# Mutating a minibinder against a Streptomyces HEAT repeat protein

The target, a HEAT repeat protein from Streptomyces: MVPEVQEQAEAASDLDLYDFLKDVFTDGLLVPLLHSAQTHDAADGALARCFRFVEILLTSPDASIRSAAAFQVIEPLFDDERLLVASFPAMGEEALAVAADTLDLDRISSDARSVLRPYLSCPGS

The starting minibinder, 65 residues long: SKERRRFLFYSKLEFIADLIESNLLPIAKMLLEHVKEQAEKYDADEDILKEVEKLFKKLEEKQKS

Here is the predicted structure of the unmutated complex.
């Protein structure tokens, strides 16, 4: 088999996962829930279930699944500090690890930094 | 790979089942319809198709309550 053809077939399969996580899960469900949590309603049950699903993906033995969750769920939360601040309390252990590895404390406001810092170094909180 | 696809189907179905149990029915329905389309597109195994139908029936029962 030609390597370019095999790589192309694997990329097409990964695109279905990337599209689902980006369009259906993150943009269609998670981000709206985080905005709702910021304004007045505790959507805590739905958020907790979203991040349980994310933990399942981030603990997969398949690196491509772990990368899809990191790139299409966790990284988009860094587009807006308010999403980041709202999401950290709902994140499980693997999501927090990915977020901490992505986070540049020098690039966020001092208010966000103080809210987020306890989640980055406090095992058992 | 078929093992990867099976893992993703079951992970999504577990999430949908949790949403149904929590009475988050419009969200669960949207996701379940998406998973059904994907299961048909990729000729998912019989056990996955049965789980999809089971969740649709559960969703309908919750909507009547």
């Amino acid at each position: 088999m030609v390597p370019e053809v095999q790589e192309q077939a694997e990329a097409a399969s990964d695109l279905d996962l990337y599209d689902f996580l980006k369009d259906v899960f993150t943009d269609g469900l998670l981000v709206p829930l985080l905005h709702s949590a910021q304004t007045h309603d505790a959507a805590d049950g739905a958020l907790a279930r979203c991040f349980r699903f994310v933990e399942i993906l981030l603990t997969s033995p398949d690196a491509s699944i772990r990368s899809a969750a990191a790139f299409q769920v966790i990284e988009p939360l860094f587009d807006d500090e308010r999403l980041l601040v709202a999401s950290f309390p709902a994140m499980g252990e693997e999501a927090l690890a990915v977020a901490a590895d992505t986070l540049d404390l020098d690039r966020i406001s001092s208010d966000a930094r103080s809210v987020l810092r306890p989640y980055l170094s406090c095992p058992g909180s | 790979s078929k093992e990867r696809r099976r893992f993703l189907f079951y992970s999504k179905l577990e999430f949908i089942a949790d949403l149904i149990e929590s009475n988050l029915l419009p969200i669960a329905k949207m996701l379940l319809e998406h998973v059904k389309e994907q299961a048909e597109k990729y000729d998912a195994d019989e056990d996955i198709l049965k789980e999809v139908e089971k969740l649709f029936k559960k969703l309908e029962e919750k909507q009547k309550s």

The site is mostly helical. The target offers a hydrophobic surface, including Leu17, Phe20, Phe25, Leu29, Phe53 and Ile65, along with acidic Asp14, Asp16 and Asp62 and basic Arg49 and Arg52. The binder meets it mainly through helices 1 and 2.

All structures and outcomes here come from computation rather than measurement. Each candidate mutates the baseline, the best binder so far, and is compared with it.

## Ser22Trp and His34Asp

Problem: How does the binder fare with Ser22Trp in helix 1 and His34Asp in helix 2?

Solution: The pair is predicted to impair binding severely. Ser22 hydrogen-bonds to target Arg49, and His34 rests against target Phe20. The candidate cannot be placed reliably; tryptophan may crowd the arginine, or aspartate may sit poorly beside the ring.

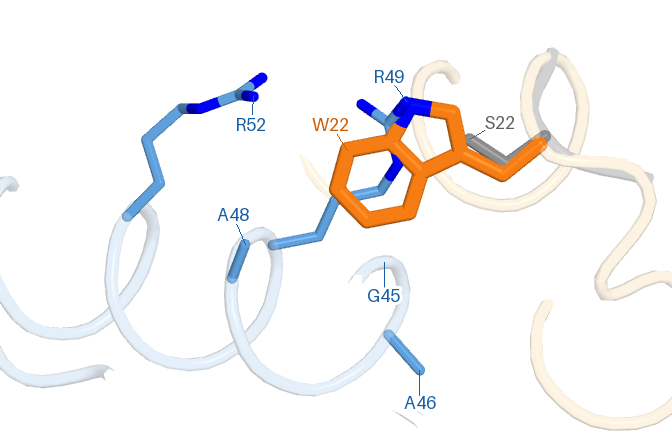
Ser22Trp overlaid on the baseline pose, with the old side chain gray, the new one orange and target residues, including Ala46 and Arg49, blue. Dashes in these pictures mark polar contacts in a single prediction; the text follows the consensus of the predictions, so the two can differ.

## Phe7His and Phe15Val

Problem: What follows from Phe7His and Phe15Val, both in helix 1?

Solution: Expected affinity falls sharply. Phe7 lies against target Ile56 and Ile65, while Phe15 nestles among target Phe25, Leu29, Arg49, Cys50 and Phe53. No dependable complex emerges, plausibly because polar histidine and small valine cover these surfaces poorly.

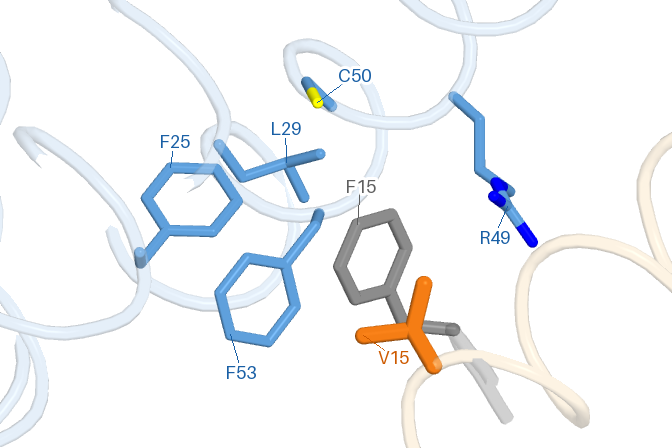
Phe15Val beside target Phe25, Leu29 and Phe53.

## Arg4Val and Leu19Asp

Problem: What do Arg4Val and Leu19Asp do in helix 1?

Solution: They are expected to reduce affinity greatly, and the binder's placement becomes uncertain. Valine cannot reproduce Arg4's salt bridges to target Asp14 and Asp62. Leu19 has no consistent target partner, but a charge there may also cost something.

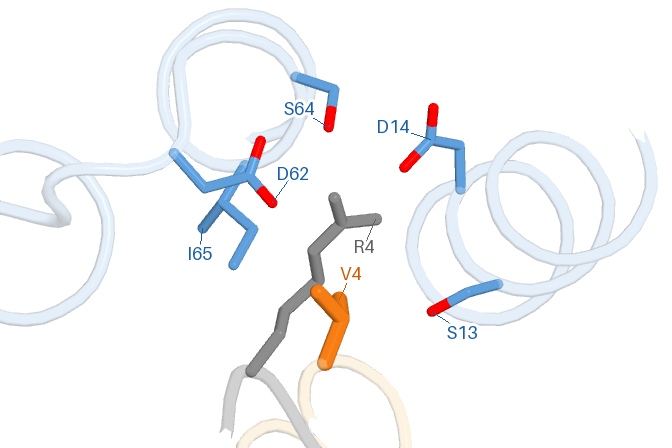
Arg4Val near target Asp14, Asp62 and Ile65.

## Leu8Tyr and Phe15Glu

Problem: What happens when helix 1 takes Leu8Tyr and Phe15Glu?

Solution: Predicted binding is badly impaired. Leu8 touches target Leu17 and Ile65, and Phe15 occupies a largely nonpolar pocket. The new contacts are unclear, though burying glutamate's charge would probably be costly.

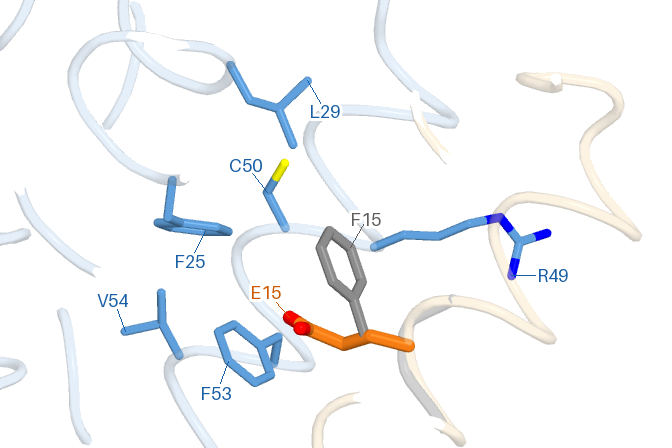
Phe15Glu on the baseline pose, with target Phe25, Arg49 and Phe53.

## Phe7Val and Leu31Met

Problem: How do Phe7Val in helix 1 and Leu31Met in helix 2 perform?

Solution: A large loss of affinity is predicted, with no reliable binding geometry. Valine may fall short of target Ile56 and Ile65, while flexible methionine may fit target Phe20 and Val24 less well than Leu31.

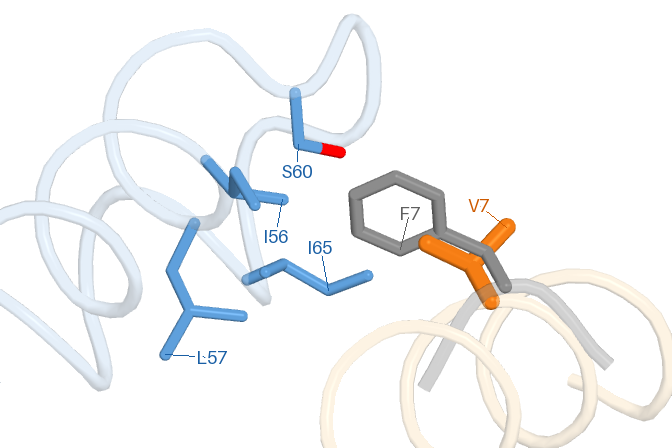
Phe7Val on the baseline pose, near target Ile56 and Ile65.

## Arg4Asp and Lys12Arg

Problem: What comes of Arg4Asp and Lys12Arg in helix 1?

Solution: Together they are predicted to impair binding greatly. Aspartate probably repels Arg4's former partners, target Asp14 and Asp62. Lys12 lies against target Phe20 and Phe53, but the model is too uncertain to show how arginine fits there.

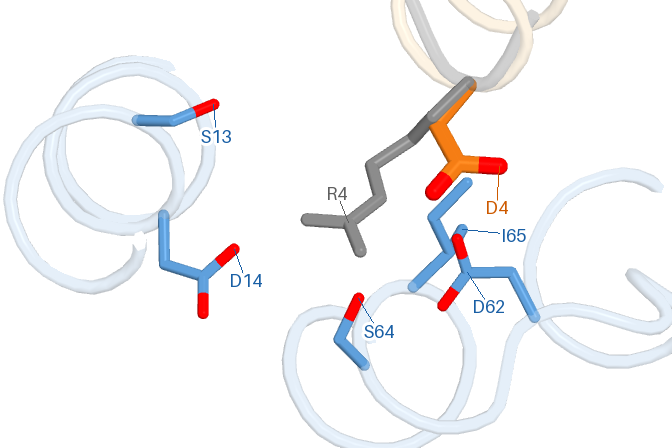
Arg4Asp on the baseline pose, beside target Asp14 and Asp62.

## Leu19Asn and Tyr42Ile

Problem: What is the effect of Leu19Asn in helix 1 with Tyr42Ile in helix 2?

Solution: This candidate is expected to reduce affinity. Tyr42's packing and hydrogen bond with target Asp16 disappear, which may explain the decline. Neither residue at binder position 19 consistently touches the target, and binder Leu24 loses contact with target Ala46.

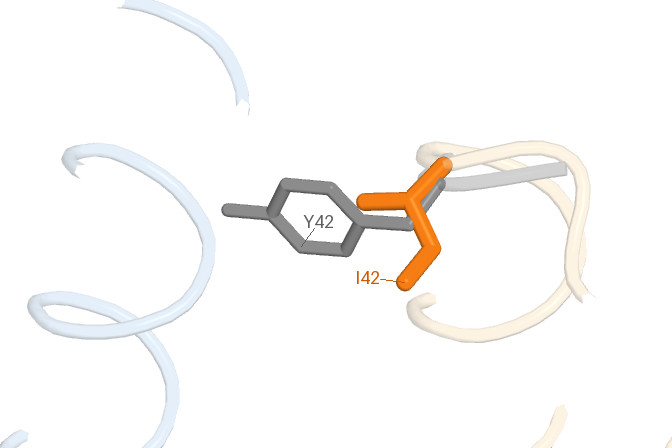
Tyr42Ile with the old binder overlaid on the new pose and no target residue close enough to draw.

## Ile27Phe

Problem: What does Ile27Phe alone do in helix 2?

Solution: It is predicted to impair binding severely. Ile27 meets target Leu29, whereas the candidate finds no convincing placement. The space may suit a compact aliphatic side chain better than a rigid ring.

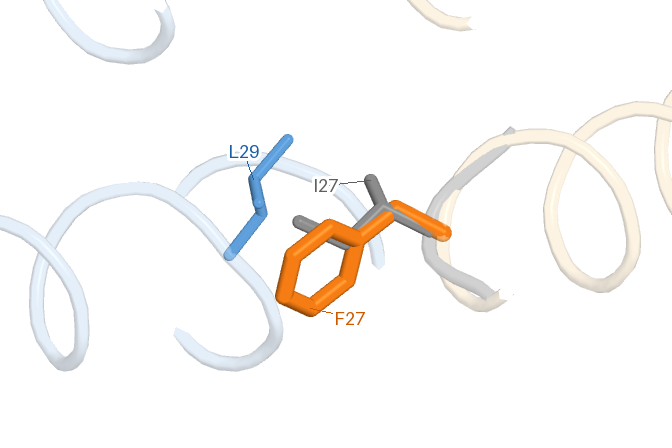
Ile27Phe on the baseline pose, next to target Leu29.

## Phe7Met and Ser11Gly

Problem: How do Phe7Met and Ser11Gly in helix 1 affect the design?

Solution: Expected affinity drops steeply, leaving the complex ill-defined. Methionine replaces the ring beside target Ile56 and Ile65. Glycine removes the side chain touching target Phe53 and may loosen the helix.

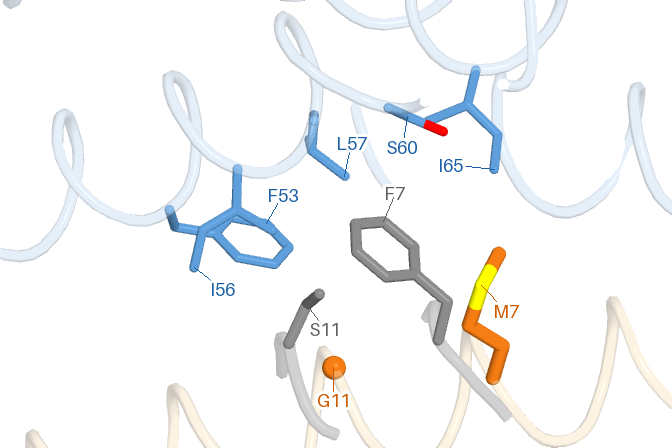
Phe7Met and Ser11Gly with target Phe53, Ile56 and Ile65.

## Leu8Ile and Phe15Tyr

Problem: What results from Leu8Ile and Phe15Tyr in helix 1?

Solution: The pair is expected to reduce affinity greatly, and its contacts cannot be assigned. Isoleucine's branching could disturb packing against target Leu17 and Ile65, or tyrosine's hydroxyl could be awkward near target Phe25 and Phe53.

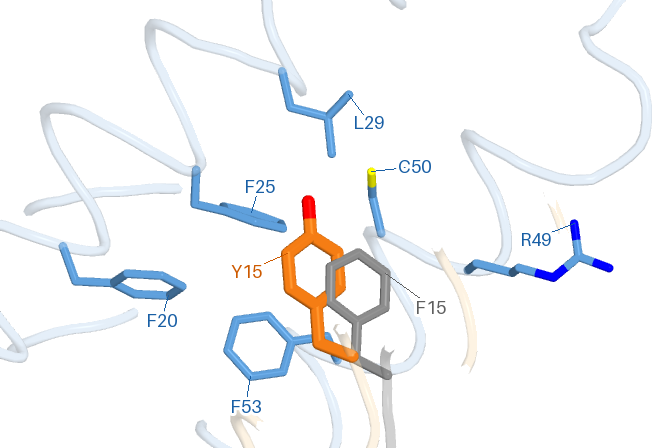
Phe15Tyr among target Phe20, Phe25 and Phe53.

## Phe15Pro

Problem: What if Phe15Pro is the only mutation?

Solution: Modelled binding suffers heavily, with no trustworthy pose. Proline removes the ring from the pocket around target Phe25 and Phe53 and tends to disrupt helices; either effect could be responsible.

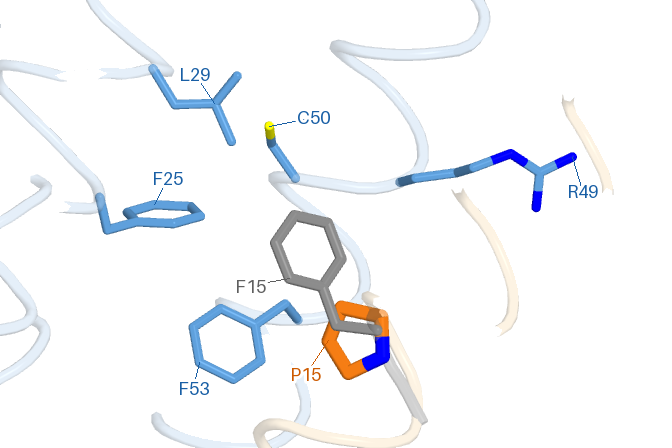
Phe15Pro on the baseline pose, with target Phe25, Leu29 and Phe53.

## Lys12Phe and Lys58Ile

Problem: How do Lys12Phe in helix 1 and Lys58Ile in helix 3 fare?

Solution: They are predicted to improve binding greatly, and this candidate replaces the starting design as the baseline. Phe12 retains lysine's contacts with target Phe20 and Phe53 and adds target Leu21 and Phe25. A ring plausibly suits this oily patch better than a charge. Position 58 has no regular target contact before or after, though its contribution cannot be separated.

Elsewhere, binder Ser1 gains a backbone hydrogen bond to target Asp14 and binder Arg5 reaches target Leu17, while binder Phe7 parts from target Ile56.

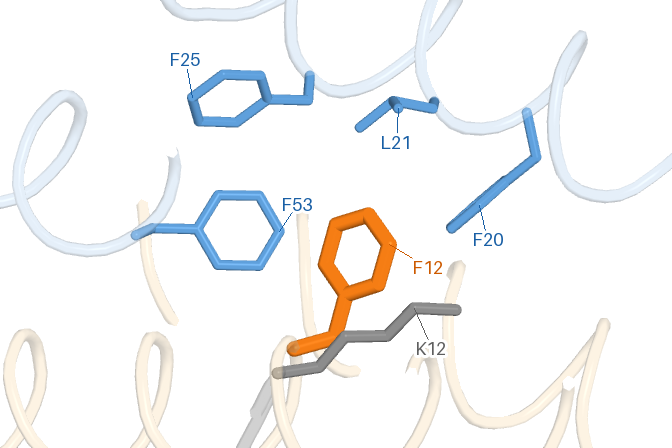
Lys12Phe among target Phe20, Leu21, Phe25 and Phe53.

## Leu8Phe

Problem: What does Leu8Phe do in helix 1?

Solution: It is expected to enhance affinity and joins the baseline. Leu8 touches target Leu17, Tyr18 and Ile65, whereas Phe8 consistently meets only Leu17. The contacts therefore do not explain the gain.

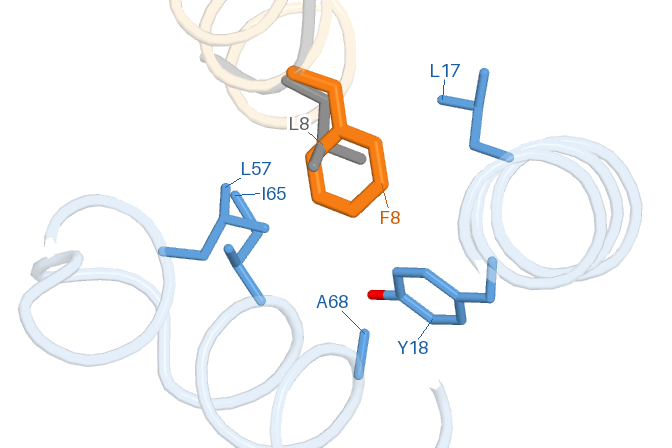
Leu8Phe near target Leu17, Tyr18 and Ile65.

## Ile20Leu and Tyr42Gln

Problem: What follows from Ile20Leu in helix 1 and Tyr42Gln in helix 2?

Solution: Predicted binding improves, and both mutations carry forward. Gln42 trades tyrosine's hydrogen bond to target Asp16 for bonds to the backbone and side chain of target Ser13, while staying against target Leu17. Binder Phe9 also gains contact with target Leu17, and binder Leu31 with target Leu29. Glutamine's amide may provide a better anchor, but Ile20Leu could help indirectly despite lacking a lasting target contact.

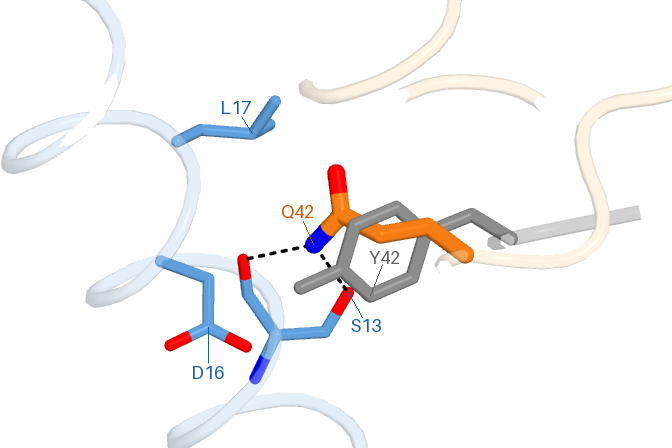
Tyr42Gln beside target Ser13, Asp16 and Leu17.

## Phe8Leu and Phe15Tyr

Problem: What happens with Phe8Leu and Phe15Tyr in helix 1?

Solution: They are predicted to impair binding, so the baseline stands. In that baseline Phe8 touches target Leu17, Phe20 and Leu21; leucine instead meets target Leu17, Tyr18 and Ile65. Tyr15 keeps phenylalanine's partners. The binder gains hydrogen bonds to target Glu10 but loses some packing against target Arg49 and its bond to the side chain of target Ser13. Undoing Leu8Phe probably contributes, while tyrosine's share is unknown.

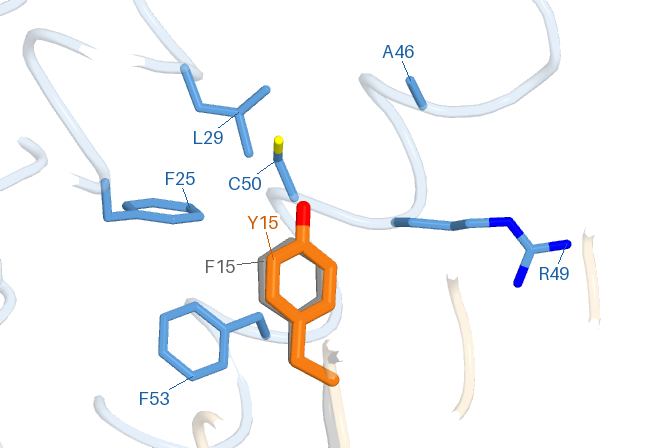
Phe15Tyr with target Phe25, Arg49 and Phe53.

## Met30Tyr

Problem: How does Met30Tyr in helix 2 affect the design?

Solution: Expected affinity is essentially unchanged, and the baseline keeps methionine. Met30 only grazes the target, whereas Tyr30 rests against target Val24 and Gly28 and hydrogen-bonds to that valine's backbone. Meanwhile, binder Phe8 exchanges target Phe20 for target Tyr18 and Ile65. The contacts leave the lack of a net gain unexplained.

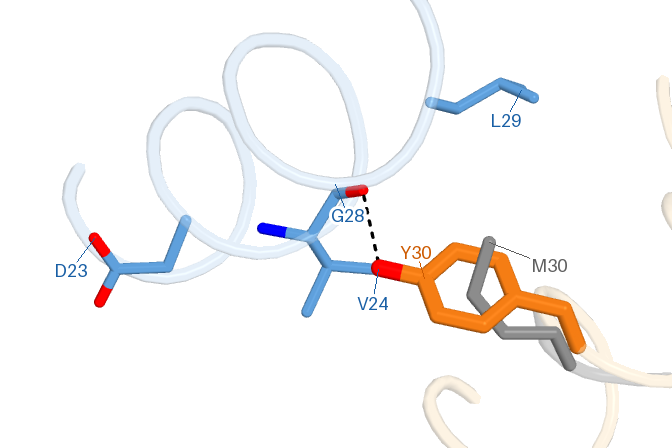
Met30Tyr near target Val24, Gly28 and Leu29.

## The final design

The best design carries Leu8Phe, Lys12Phe, Ile20Leu, Tyr42Gln and Lys58Ile. Its interface is confidently modelled, and it is predicted to bind far better than the start.

Its sequence: SKERRRFFFYSFLEFIADLLESNLLPIAKMLLEHVKEQAEKQDADEDILKEVEKLFKILEEKQKS

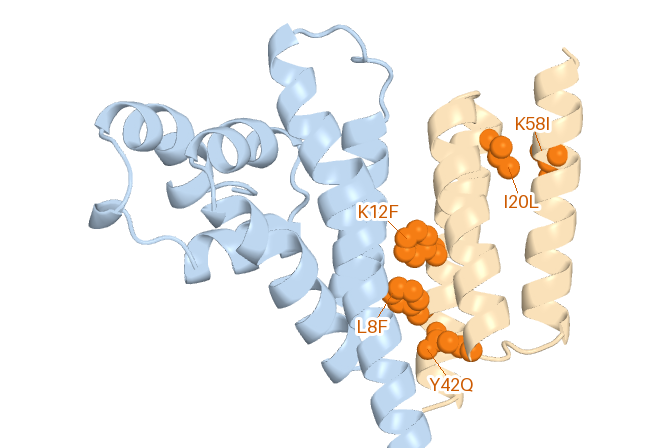
The final complex, with the target pale blue, the binder pale orange and side chains that differ from the start as orange spheres.

## What this target wants

The predictions favor an aromatic face on binder helix 1. Phe8, Phe12 and Phe15 cover the target's hydrophobic surface, including Leu17, Phe20, Phe25 and Phe53, while binder Phe7 covers target Ile65. On helix 2, they favor aliphatic Ile27 against target Leu29.

Around this core, the preferred model pairs polar groups: binder Arg4 with target Asp14 and Asp62, binder Asp18 with target Arg49 and Arg52, small binder Ser22 with target Arg49, and binder Gln42 with target Ser13.

The clearest things to avoid in the binder are proline at 15 and phenylalanine at 27. Paired mutations also argue, less specifically, against removing Arg4's positive charge, replacing Phe7, or making position 15 smaller or more polar. Extra contacts alone, as at position 30, need not improve predicted binding.